Student: The target is a WWE domain-containing protein from Cunninghamellaceae.

Target sequence: MANNAEWVYAMGSSWNRYDSSTIKQIEYLWMRNASGWIKSKSFHSDFIYIDTNDLSMTYGSYTYVIARRCA

Starting nanobody, numbered sequentially: QVQLVETGGGLVQAGGSLRLSCAASGNLSGIRVYGWFRQAPGKQRELVAAIFRGGLKNYADSVKGRFTISRDNTKGSVYLQMNSLKPEDTAVYYCAALDRGSLEPGFNYWGRGTQVTVSS

Modelled complex:
């Protein structure tokens, strides 16, 4: 896992970090240009759908912009 | 090598409508998301609406049901239809784009903005 790479999602005026485990799962998908459901501690250990090609996360009825950044 | 240019801002009475346009040019092949942000004086810039390459859309709660984002893939244009405008919608509105290939945080390309002023 790259120590200087993080994943964030947009909410209003802020970008929120995922927990480290979720970041690792998203990074895994990113490296493979893949999409999929992952279980995320940041979302109450519920499943979220991550699309690294479209840079989106879907949770419930909401779709969020996600981004990769160097921390 | 993406340029974004906003048009369509102006002064409008409360309850009125405006349509903002964003012309995108350059190498757009890496762009995955277009967004409209706004910033009122003294406030943080906030995401108002986003449209994903796959067609999904996202809206801030404060504008849901009143604003519609859309895109013309052929022309590279992005639009924000703003209905039922309120004085609190007064802000500079920016078009922004998120490139999949960028290592920089957040949206990578920004227009210069267009002023929207909603009078009571």
């Amino acid at each position: 896992m790259a120590n200087n790479a993080e994943w964030v999602y947009a909410m209003g005026s802020s970008w929120n970090r995922y927990d480290s485990s979720t970041i690792k799962q998203i990074e895994y998908l990113w490296m493979r240009n893949a999409s999929g459901w992952i279980k995320s501690k940041s979302f109450h250990s519920d499943f979220i759908y991550i699309d690294t090609n479209d840079l989106s996360m879907t949770y419930g009825s909401y779709t969020y912009v996600i981004a990769r950044r160097c921390a | 090598q993406v340029q974004l240019v906003e048009t369509g801002g102006g002064l409008v009475q409360a309850g009125g409508s405006l349509r903002l346009s964003c012309a995108a040019s350059g190498n757009l092949s890496g762009i995955r998301v277009y967004g409209w942000f706004r910033q009122a004086p003294g406030k943080q810039r906030e995401l108002v609406a986003a449209i994903f390459r796959g067609g999904l859309k996202n809206y801030a709660d404060s504008v849901k049901g009143r604003f519609t984002i859309s895109r013309d893939n052929t022309k590279g244009s992005v639009y924000l239809q703003m209905n039922s405008l309120k004085p609190e919608d007064t802000a500079v509105y920016y078009c922004a784009a998120l490139d999949r290939g960028s290592l920089e945080p957040g949206f990578n390309y920004w227009g210069r903005g267009t002023q929207v002023t909603v009078s009571s």

Every structure here, and every gain, loss or neutral effect, is a computed estimate rather than a measurement.

What do G101L and E104S do in the binder's CDR3?

Tutor: Predicted affinity increases. G101 has no stable contact, whereas leucine lies against the target's W30, a good hydrophobic partner. Position 104 gives up only a faint touch on the target's R68. The leucine may explain the gain, but neither substitution is tested alone. Both enter the baseline.

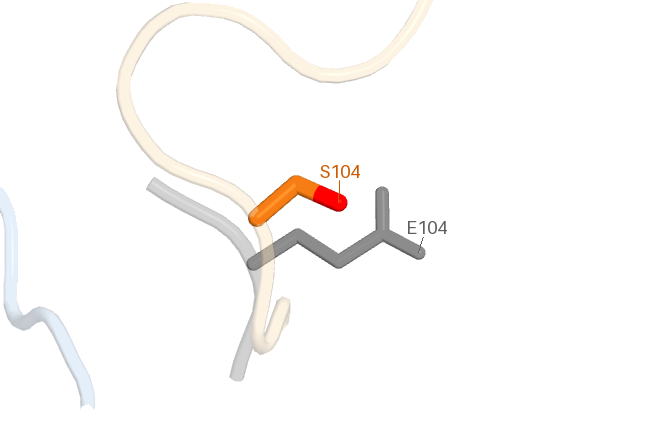
E104S, with no target residue near enough to draw; close-ups show old side chains in gray, new ones in orange and target residues in blue. These views use one predicted model apiece and draw its polar contacts as dashes; the description keeps to bonds found in a majority of the models.

Student: What about L98I, also in CDR3?

Tutor: It is predicted to be very damaging. L98 rests against the target's L55, and with isoleucine no reliable complex emerges. The two are isomers, so shape probably matters here as well as hydrophobicity.

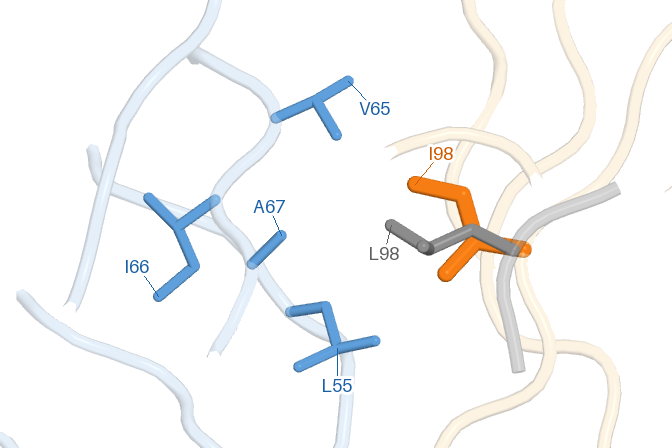
L98I beside target L55, V65, I66 and A67.

Student: And L98V with L103F?

Tutor: This candidate is expected to hurt badly. The baseline's L98 meets target L55 and its L103 meets target M1, but the candidate has no dependable placement. Valine may share isoleucine's poor fit, though phenylalanine could contribute.

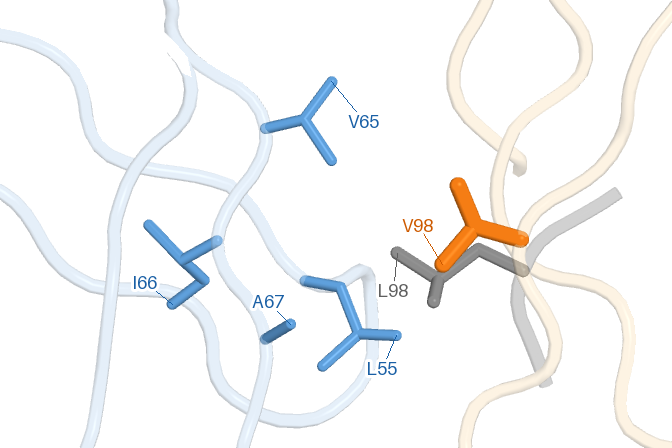
L98V near target L55, V65, I66 and A67.

Student: How does N58T fare in CDR2?

Tutor: It is predicted to be advantageous and joins the baseline. Threonine keeps asparagine's hydrogen bond to the backbone of target T63 and also presses against that residue, plausibly helped by its methyl group. Elsewhere, binder E46 gains contact with target S13, while R100 and L103 lose target W30 and M1, respectively.

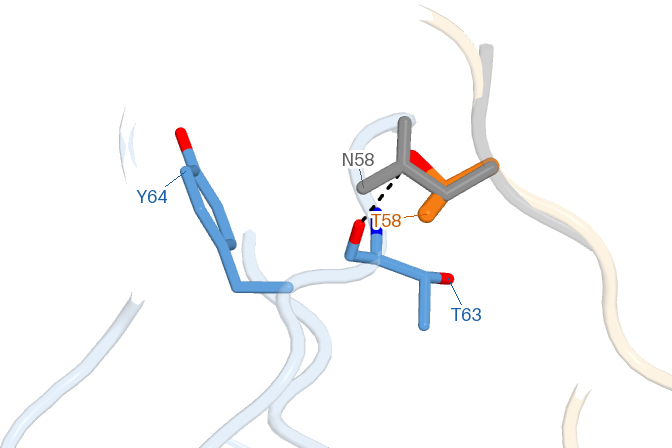
N58T with target T63 and Y64.

Student: Suppose CDR3 takes R100F and F107M.

Tutor: Predicted affinity decreases sharply. R100 hydrogen-bonds to the target's N33 and T52 backbone, while F107 lies against its W15 and V65. With both replaced, the binding mode is uncertain, and the blame cannot be divided.

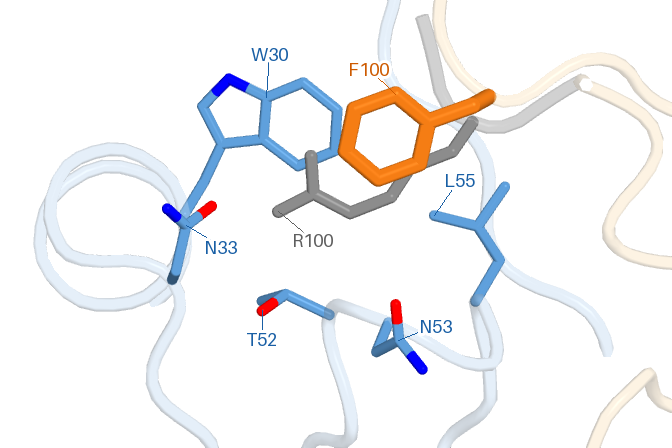
R100F among target W30, N33, T52, N53 and L55.

Student: What happens with G54S in CDR2 and L103M in CDR3?

Tutor: The pair is expected to help. Serine retains glycine's backbone hydrogen bond to target D54 and adds one through its hydroxyl. L103 only grazes the target's R68 and C70, whereas flexible methionine settles against both and forms a backbone-to-backbone hydrogen bond with C70. Either could drive the gain, and both are carried forward.

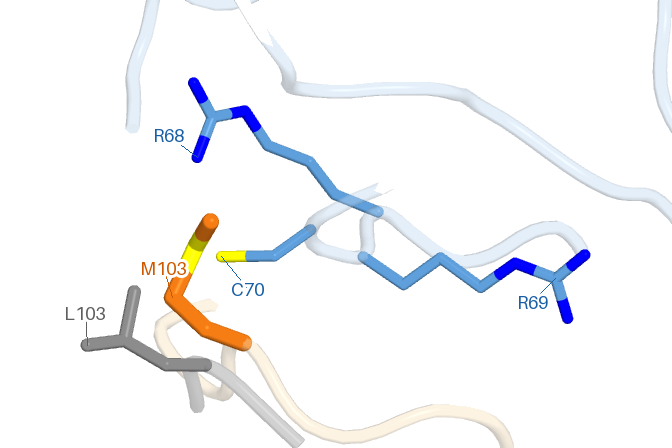
L103M alongside target R68, R69 and C70.

Student: Then S54K with L101V?

Tutor: Predicted affinity decreases. Lysine forms a salt bridge with target D51 but gives up serine's side-chain bond to target D54. The shorter valine loses leucine's hold on target W30. The new charge pairing apparently does not cover these losses.

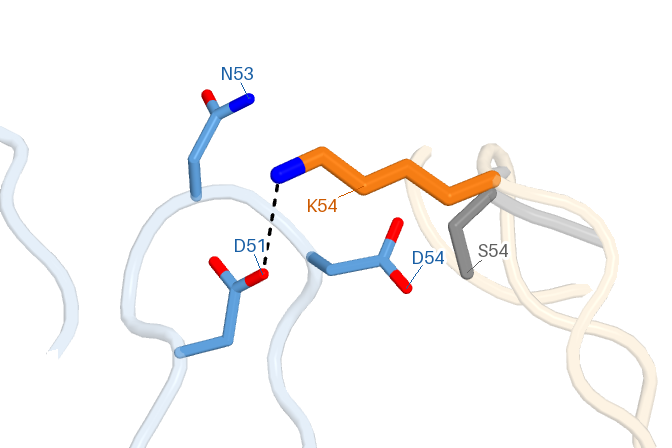
S54K near target D51, N53 and D54.

Student: What do F52S and Y59E do in CDR2?

Tutor: They are predicted to be highly damaging, with no trustworthy complex. F52 spans the target's D54, L55, S56, T63 and V65, a surface serine is presumably too small to cover. Y59, whose backbone bonds to target Y62, also changes, so the cause is not isolated.

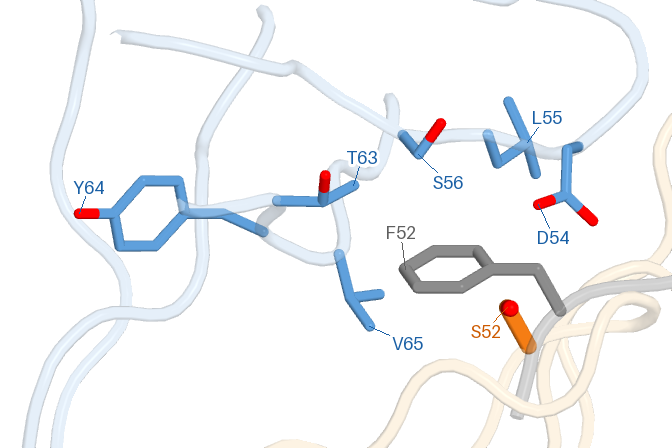
F52S facing target D54, L55, S56, T63, Y64 and V65.

Student: And S54D plus R100H?

Tutor: Expect them to hurt severely. In the baseline, S54 hydrogen-bonds to target D54, and R100 engages target W30, N33 and T52. The candidate cannot be placed reliably. Aspartate may be repelled by the target's aspartate, and histidine's ring may fit poorly.

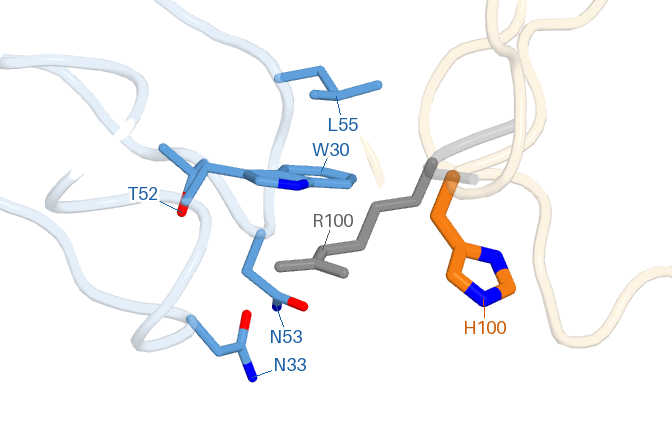
R100H, overlaid on the earlier design's pose, with target W30, N33, T52, N53 and L55.

Student: How about F52R with L98M?

Tutor: Again predicted affinity falls steeply, and the arrangement is unresolved. F52 and L98 both touch target L55, with L98 also reaching target A67. Putting a charge on this largely nonpolar patch, or changing leucine's shape, could each be costly.

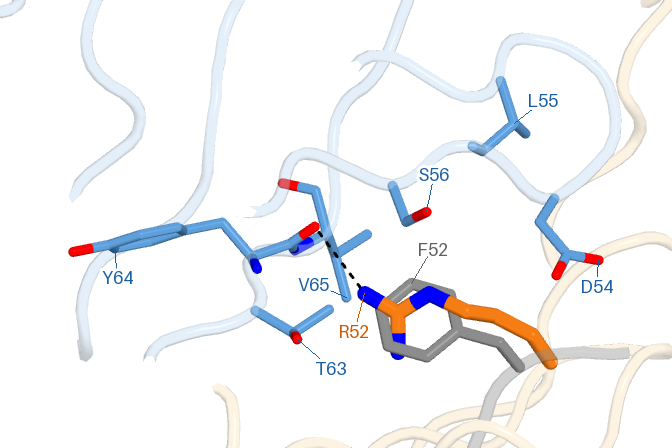
F52R by target D54, L55, S56, T63, Y64 and V65.

Student: What about S54G together with F107Y?

Tutor: That is predicted to be damaging. Glycine removes the hydroxyl bond to target D54. Tyrosine keeps phenylalanine's contact with target W15 but loses V65, perhaps because its hydroxyl suits that spot poorly. Framework L47 also loses its backbone bond to target G12.

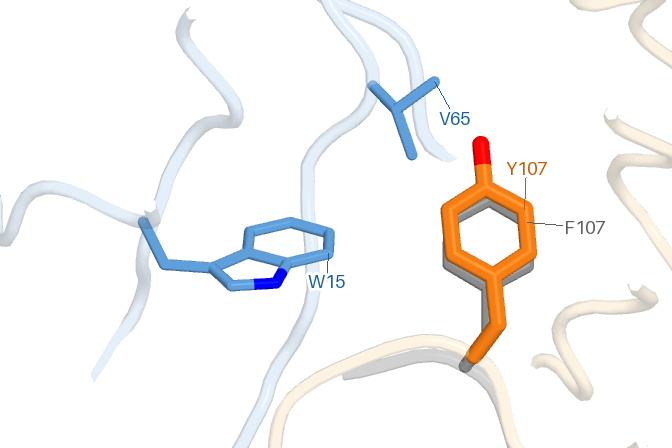
F107Y with target W15 and V65.

Student: And R32L in CDR1 with D99N in CDR3?

Tutor: A large decrease in affinity is predicted. Leucine keeps contact with target L55 but lacks arginine's hydrogen bonds to target N53. Position 99 just brushes L55 either way. Binder R53 and M103 also lose contacts with target D54 and R68, respectively, though these changes may not account for so large a drop.

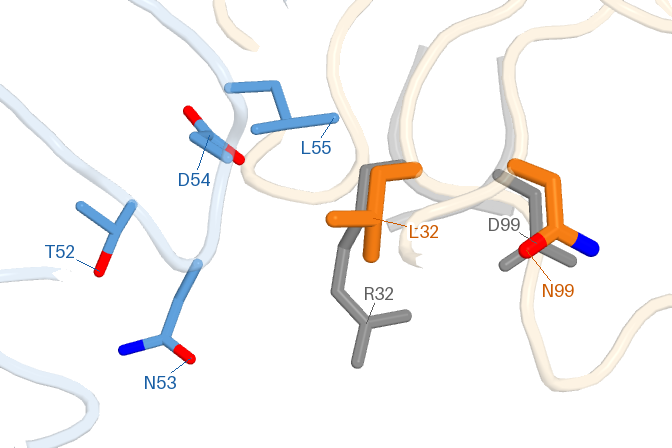
R32L and D99N near target T52, N53, D54 and L55.

Student: What follows from R32A with P105G in CDR3?

Tutor: This is predicted to be advantageous, and both join the baseline. Alanine still touches target L55, and binder R53 takes over hydrogen bonding to target N53, so arginine at 32 seems dispensable. P105 only skims target R69, while glycine forms a backbone-to-backbone bond with target R68. Glycine's flexibility and the backbone NH that proline lacks could allow this, but the credit is shared.

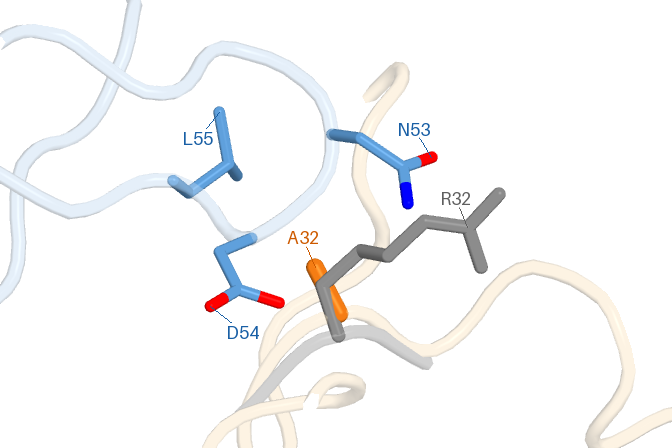
R32A beside target N53, D54 and L55.

Student: What if A32G accompanies S54D?

Tutor: They are expected to hurt. Glycine loses alanine's contact with target L55. Aspartate keeps the backbone bond to target D54, but replaces serine's hydroxyl with a negative charge near the target's D51 and D54, making repulsion plausible. Binder R53 also loses its bonds to target N53 and D54.

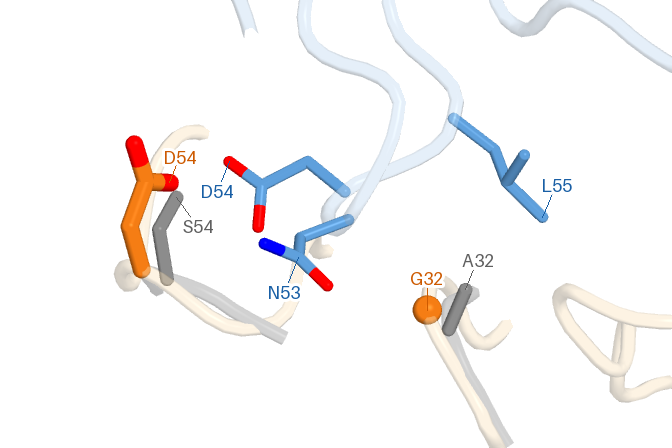
S54D and A32G with target N53, D54 and L55.

Student: And V33G alone, in CDR1?

Tutor: Predicted affinity decreases greatly. V33 sits against the target's V65, and glycine holds no lasting contact. Binder L98 now touches V65, but apparently cannot make up for the missing side chain.

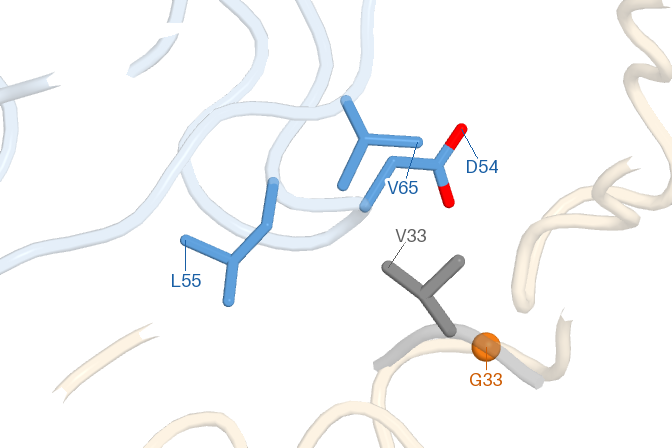
V33G near target D54, L55 and V65.

Student: What does R100S do?

Tutor: It is predicted to be tolerated, with little change, so the baseline keeps arginine. Serine loses the hydrogen bonds to target N33 and T52 and scarcely reaches W30 and L55. Those contacts seem to add little overall. The losses with R100F and R100H may therefore reflect their rings or their accompanying substitutions.

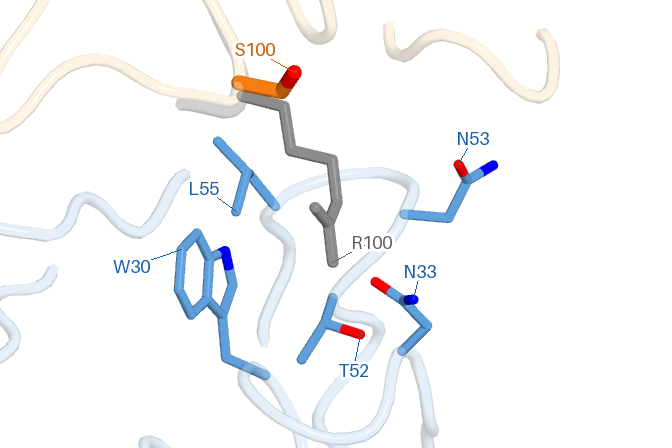
R100S among target W30, N33, T52, N53 and L55.

Student: Which design comes out best, and what does this target want?

Tutor: The best carries R32A, G54S, N58T, G101L, L103M, E104S and P105G. Its modelled interface is confident, and its predicted affinity is far above the start's.

Final sequence: QVQLVETGGGLVQAGGSLRLSCAASGNLSGIAVYGWFRQAPGKQRELVAAIFRSGLKTYADSVKGRFTISRDNTKGSVYLQMNSLKPEDTAVYYCAALDRLSMSGGFNYWGRGTQVTVSS

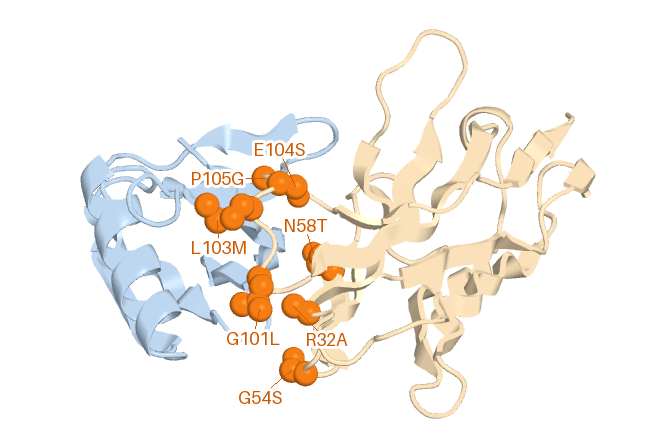
The final complex, with the target in pale blue, the binder in pale orange and side chains that differ from the start as orange spheres.

The predictions favor hydrophobic cover over the target's L55, V65 and W15, supplied by binder V33, F52, L98 and F107. Single substitutions support valine at 33 and leucine at 98; the evidence for both phenylalanines comes from pairs.

Around this core, they favor threonine at 58 against target T63 and, on paired evidence, serine at 54 for target D54, alanine at 32 for L55, leucine at 101 for W30, and M103 and G105 bonding to the backbone of target C70 and R68. Position 100 accepts arginine or serine. They argue against shrinking or reshaping the core side chains and, less certainly, against a charge at 54 or a ring at 100.